# Shaping a minibinder against ApaG

The binder covers a β-sheet face of the gammaproteobacterial protein ApaG, along with the sheet's edge and nearby loops. This 79-residue minibinder lays its helix across the face and pairs its fourth strand with the edge. All structures and outcomes here come from computed models, not measurements.

Target: MSDRLPPLQIQVDSEYVEAQSEPQTDHYLFKYTVLMENRSEQFLTLTHRHWKITDGHGKTSEVSGEGVVGQTPKLAPGEIFQYSSSVALSTPIGSMQGFYTLLSDDGQVLQSPIARFRLLNPRSLH

Starting binder: MRKVMEYKDGDITLIMYEVPSDDPNLSKFKLELIDGDKKDSIYALVSKARAKTEKDLEFTARLLVKYYKNNGTLNKFND

Modelled complex:
Amino acid sequence: MSDRLPPLQIQVDSEYVEAQSEPQTDHYLFKYTVLMENRSEQFLTLTHRHWKITDGHGKTSEVSGEGVVGQTPKLAPGEIFQYSSSVALSTPIGSMQGFYTLLSDDGQVLQSPIARFRLLNPRSLH
Amino acid sequence: MRKVMEYKDGDITLIMYEVPSDDPNLSKFKLELIDGDKKDSIYALVSKARAKTEKDLEFTARLLVKYYKNNGTLNKFND
């Protein structure tokens, strides 16, 4: 069987948002920005997001839903889509991973994995 | 087509032009990237929350250049 290549190339950039965090009450806010490129020769509509969020204690939670930031963008071949969102943890360190669900113009339902990326409060490195 | 951002990082220049978007919730840009003799041109969709100010556009440009540096192109149909 041939290996399937993911239809999206994905880059995620995360940052700790100190101004909206309260370490004294174990509230740590992170902003993440996702950049995705449609690597296929088809139009792809992003229909669902699926996240596994892991905190510094190893506790996981899952978030799934329609679209991203209230949108179900349709990407032409080679087109890039970028958005930002946020996540709160009870620890200064954690990670996220998951996948997007996509619908192609010919009716295929596809998935693109999102490789694990770190959520990190820089002060946890002192 | 209106030029809205010119971002430079060393020898890399990224120029963003605002173009009409079919989706009222998204902004659409034509991107032109120049890296010496290399030139890439693609389209990008950005949520309106990341397209409101010049600071938003500069942040977007910085991440696009980072993406180019990691992948050797803005647009890749091959592995």

Each round swaps binder residues in the incumbent, the best design so far.

## The helix, its trailing loop and the paired strand

Round 1. Is Y67L worth synthesizing for tighter binding?

Result: No, it is predicted to bind far worse. Helix residue Y67 lies across the target's Q9, Q11, L35 and E37, hydrogen-bonding to E37. Leucine yields no reliable bound structure, perhaps because it lacks the ring and hydroxyl.

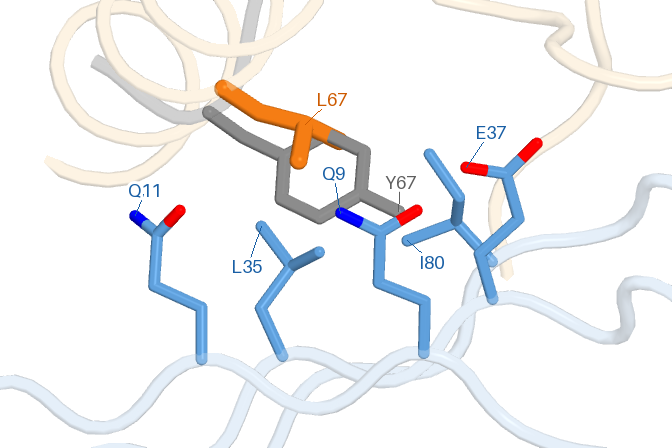
Y67L near target Q9, Q11, L35 and E37, with the old side chain gray, the new orange and target residues blue. Each close-up shows one of several predicted models, with close polar atoms joined by dashes; the discussion ignores those that don't recur across predictions.

Round 2. Gain, loss or no change from N75Q?

Result: A large predicted loss. Loop residue N75 only grazes target E37 and G78, yet with glutamine the binder cannot be placed confidently. Those faint contacts do not explain it.

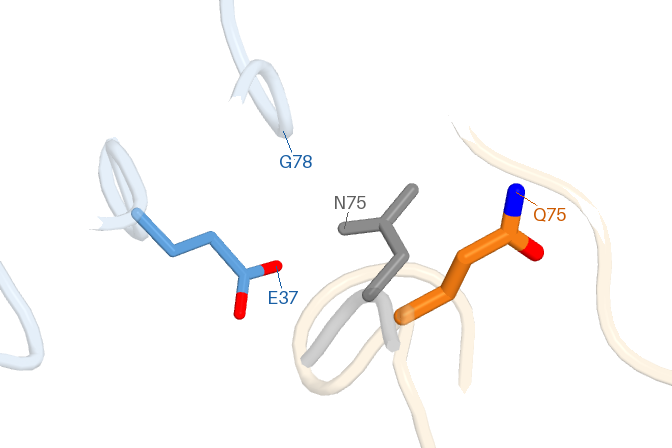
N75Q beside target E37 and G78.

Round 3. Does S47M/L63F compromise recognition of the target?

Result: Yes, predicted recognition suffers badly. Strand position 47 trades its backbone hydrogen bond to target Q82 for packing against V69, Q71 and F81. In the helix, F63 touches more of the sheet than leucine but loses a backbone hydrogen bond with target Q11. Neither swap can be blamed alone.

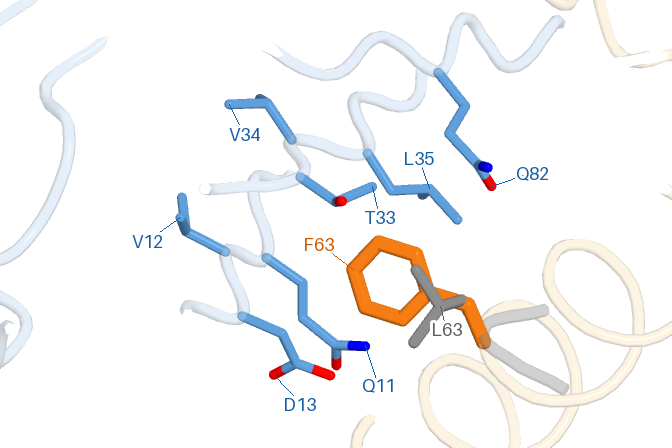
L63F among target Q11, D13, T33, L35 and Q82.

Round 4. What about L45R/L64M: worth it?

Result: Probably not; binding is predicted to fall steeply. Strand residue L45 pairs with the backbone of target I80 and Q82, while helix residue L64 covers target L35 and I80. Replacing both leucines leaves no dependable pose.

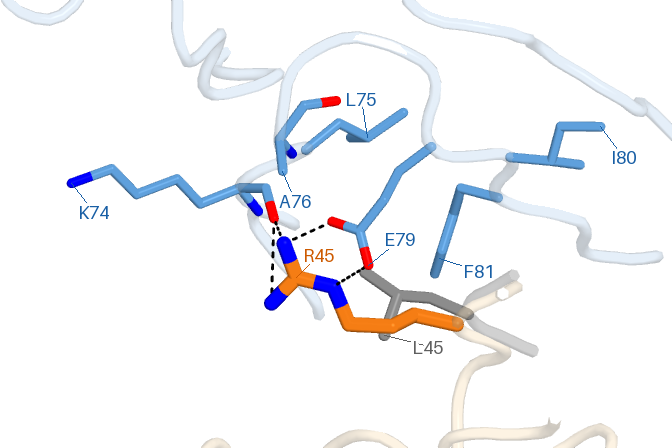
L45R near target E79, I80 and F81.

Round 5. Is N75K worth making for tighter binding?

Result: No, it is expected to bind far worse. Lysine skims target E37 and R39 instead of E37 and G78, and binder Y67 gains a hydrogen bond to R39. As with glutamine, the contacts offer no explanation; the loop's shape may depend on asparagine.

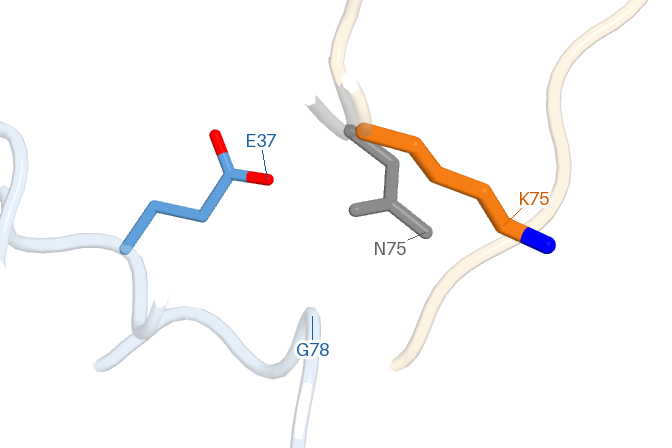
N75K beside target E37 and G78.

Round 6. Gain, loss or no change from K66Y/Y67S?

Result: A large computed loss, with no trustworthy pose. The swaps remove both K66's salt bridge to target D13 and the ring at 67, so their costs cannot be separated.

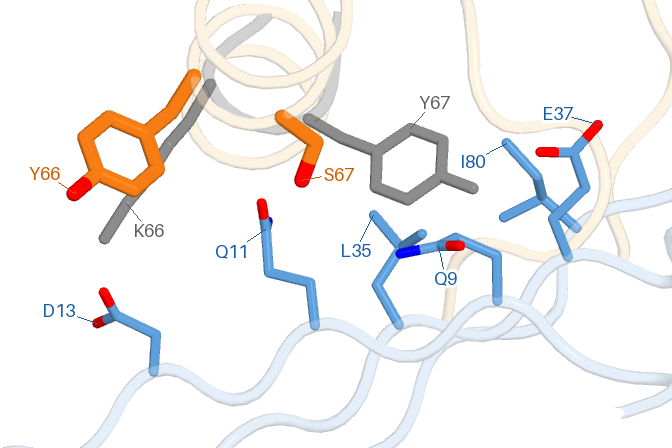
K66Y/Y67S laid onto the incumbent's pose, near target Q11, D13, L35 and E37.

Round 7. Does K28R/T60L compromise recognition?

Result: Yes, severely, by prediction. K28, on the third strand, forms a salt bridge with target E79, and helix residue T60 hydrogen-bonds to target Q82. Arginine keeps the charge and leucine drops the hydroxyl, but the variant's placement is too uncertain to show which matters.

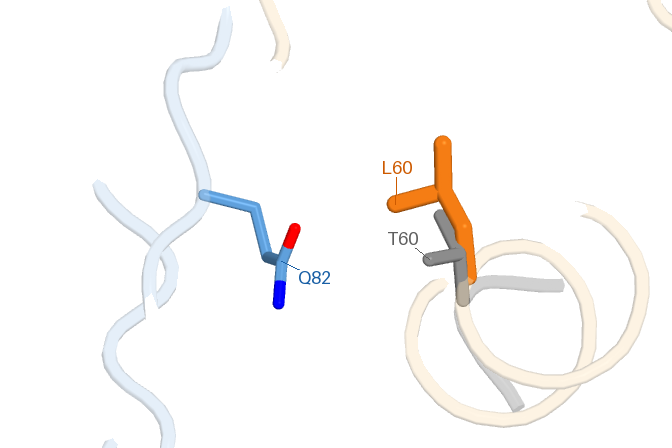
T60L next to target Q82.

Round 8. Would Y43P/S47A be worth a try?

Result: Not for binding; little change is expected. Proline at strand position 43 gives up a backbone hydrogen bond to target I80. A47 keeps serine's backbone bond to target Q82 and adds contact with F81, so the effects may offset each other. The starting design remains the incumbent.

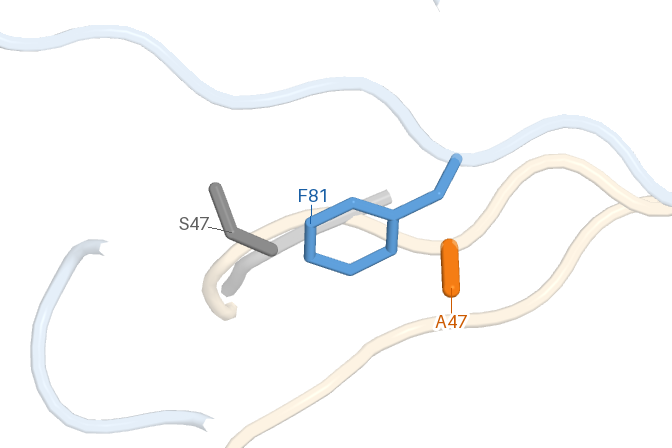
S47A by target F81, with the old binder laid onto the new pose.

Round 9. Is Y67H worth synthesizing if tighter binding is the goal?

Result: No, predicted binding is far weaker, and no convincing pose emerges. Histidine is aromatic and can hydrogen-bond, but it may be too small to replace tyrosine across target Q9, Q11, L35 and E37.

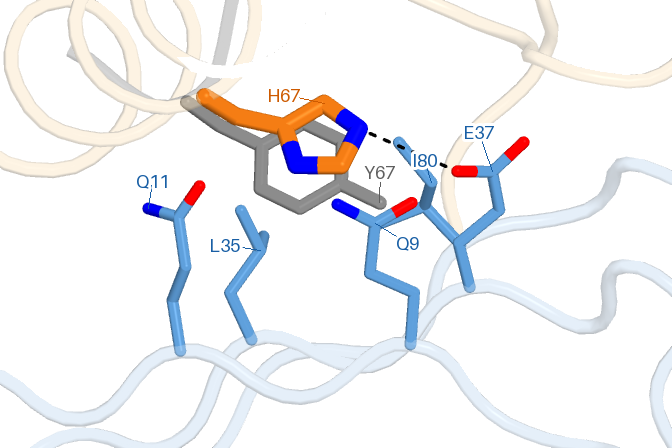
Y67H near target Q9, Q11, L35 and E37.

Round 10. Gain, loss or no change from S47P?

Result: A large predicted gain, and S47P joins the incumbent. Proline forfeits the backbone hydrogen bond to target Q82 but rests against F81 and Y83. Aromatic rings make good partners for proline, which probably outweighs the lost bond. Binder F59 and L63 also gain contacts with target K31 and Q82 respectively, while binder N25 lets go of target Q71.

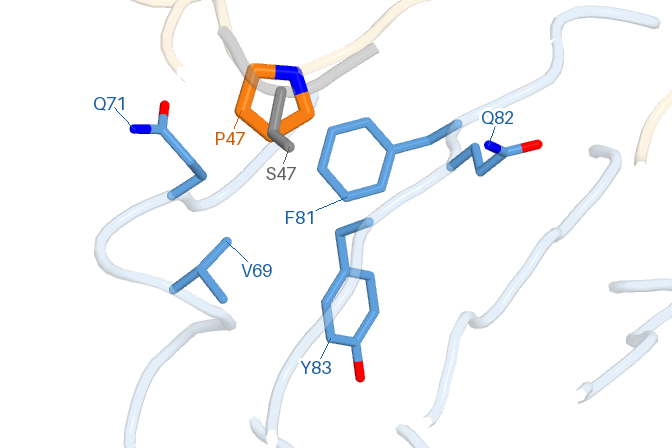
S47P beside target F81, Q82 and Y83.

Round 11. Does Y67T/F77N compromise recognition of ApaG?

Result: Yes, modelled recognition weakens. In this incumbent, Y67 hydrogen-bonds to target E37 and R39, and loop residue F77 nestles against target S40, E41, P77 and G78. Both smaller replacements hardly reach the target, and either lost ring could account for the decline.

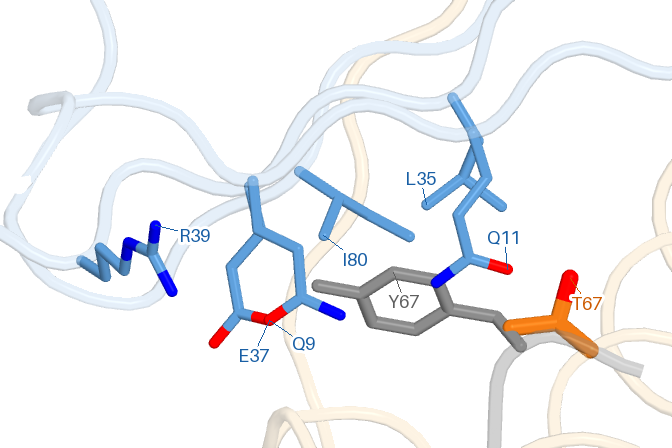
Y67T near target Q11, L35, E37 and R39.

## The loops and strands around the rim

Round 12. How about A49E: worth it?

Result: Not for binding; no real change is expected. Neither alanine nor glutamate at this loop position makes lasting contact with the target, and the incumbent stands.

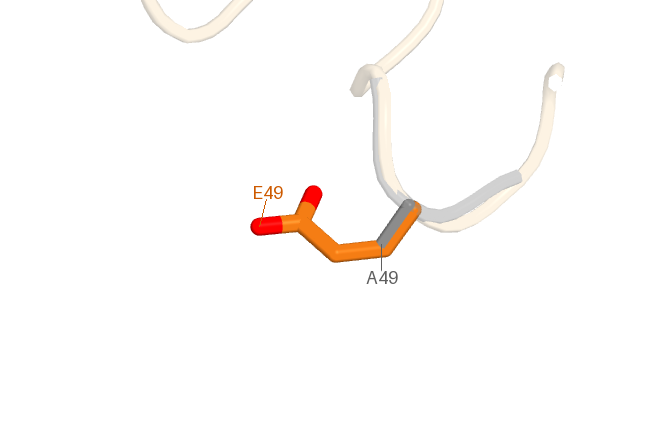
A49E, with no target residue close enough to draw.

Round 13. Is A49E/K76Y worth making for tighter binding?

Result: Yes, predicted binding improves, and both swaps are carried forward. A49E alone is neutral, which points to K76Y. In the loop, Y76 keeps lysine's backbone hydrogen bond to target E37 and its contact with R39, but loses a bond to the R39 backbone. Binder Y67 and N71 gain hydrogen bonds to target Q11 and Q9 respectively. A neutral ring plausibly suits the arginine better than another positive charge does.

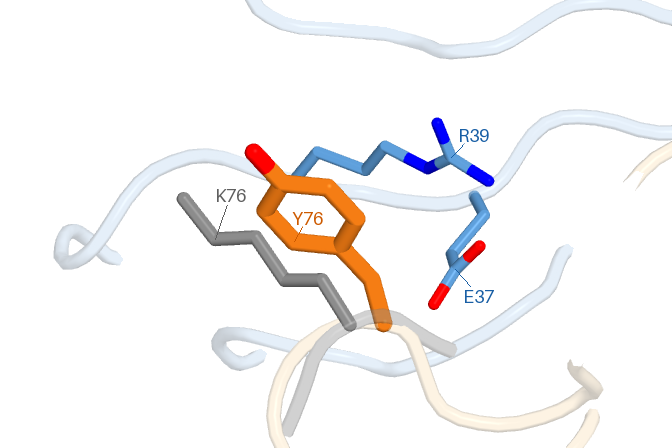
K76Y beside target E37 and R39.

Round 14. Gain, loss or no change from Y43N?

Result: Essentially no predicted change, so the swap is not kept. Like tyrosine, asparagine touches target E79 and pairs with the I80 backbone, suggesting that the ring is dispensable.

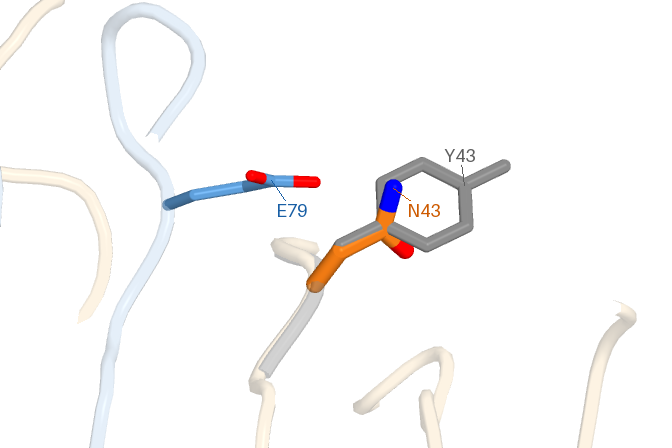
Y43N next to target E79.

Round 15. Does L26N compromise recognition?

Result: No, computed recognition is about the same, and the incumbent stays. On the third strand, L26 leans on target Q71 and F81. Asparagine hydrogen-bonds to Q71 instead, apparently an even trade.

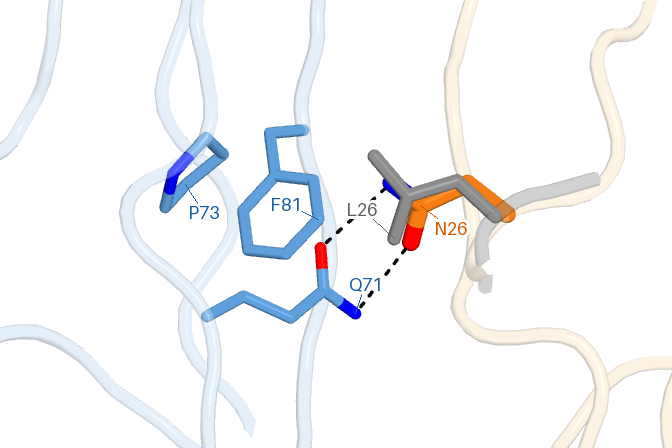
L26N near target Q71, P73 and F81.

Round 16. Would R50Q be worth a try?

Result: Probably, yes. A gain in binding is predicted, and the swap is kept. Loop residue R50 holds a positive charge close to target K31. Glutamine sits against target S84 and hydrogen-bonds to its backbone, likely replacing repulsion with a useful contact.

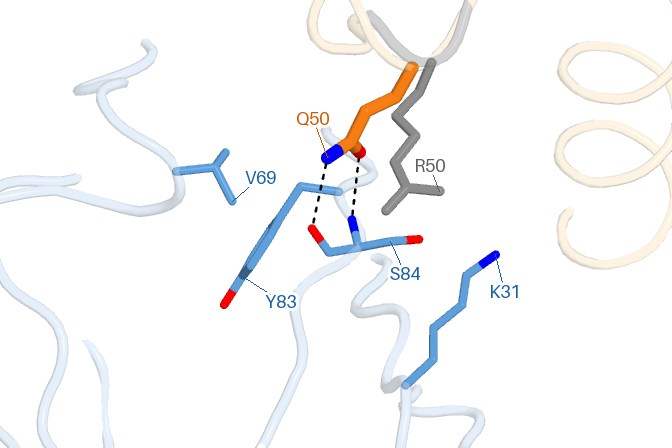
R50Q among target K31, Y83 and S84.

## The whole interface

The best design carries S47P/A49E/R50Q/K76Y. It is predicted to bind far better than the start, through a confidently modelled interface.

Final binder: MRKVMEYKDGDITLIMYEVPSDDPNLSKFKLELIDGDKKDSIYALVPKEQAKTEKDLEFTARLLVKYYKNNGTLNYFND

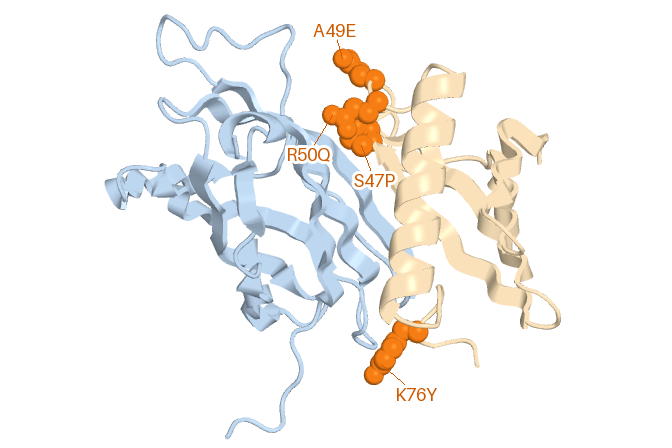
The final complex, with the target pale blue, the binder pale orange and side chains that differ from the start as orange spheres.

What does ApaG want from a binder? Along the sheet's edge, the predictions favor a strand whose positions 43 and 45 pair with the backbone of target I80 and Q82, followed by proline at 47 against target F81 and Y83. Across the face, they favor a helix with tyrosine at 67, flanked by hydrophobic L63 and L64, with K66 meeting target D13 and T60 meeting target Q82. Of those helix residues, only Y67 is tested alone.

At the rim, the predictions favor neutral side chains beside the target's positive ones: glutamine at 50 near target K31, and tyrosine at 76 against target R39. Binder F77 covers the adjoining target loops, while positions 26, 43 and 49 tolerate the swaps tried. The models argue against shrinking Y67, lengthening N75 despite its faint contacts, or assuming that a bulkier side chain helps just because it touches more of the target.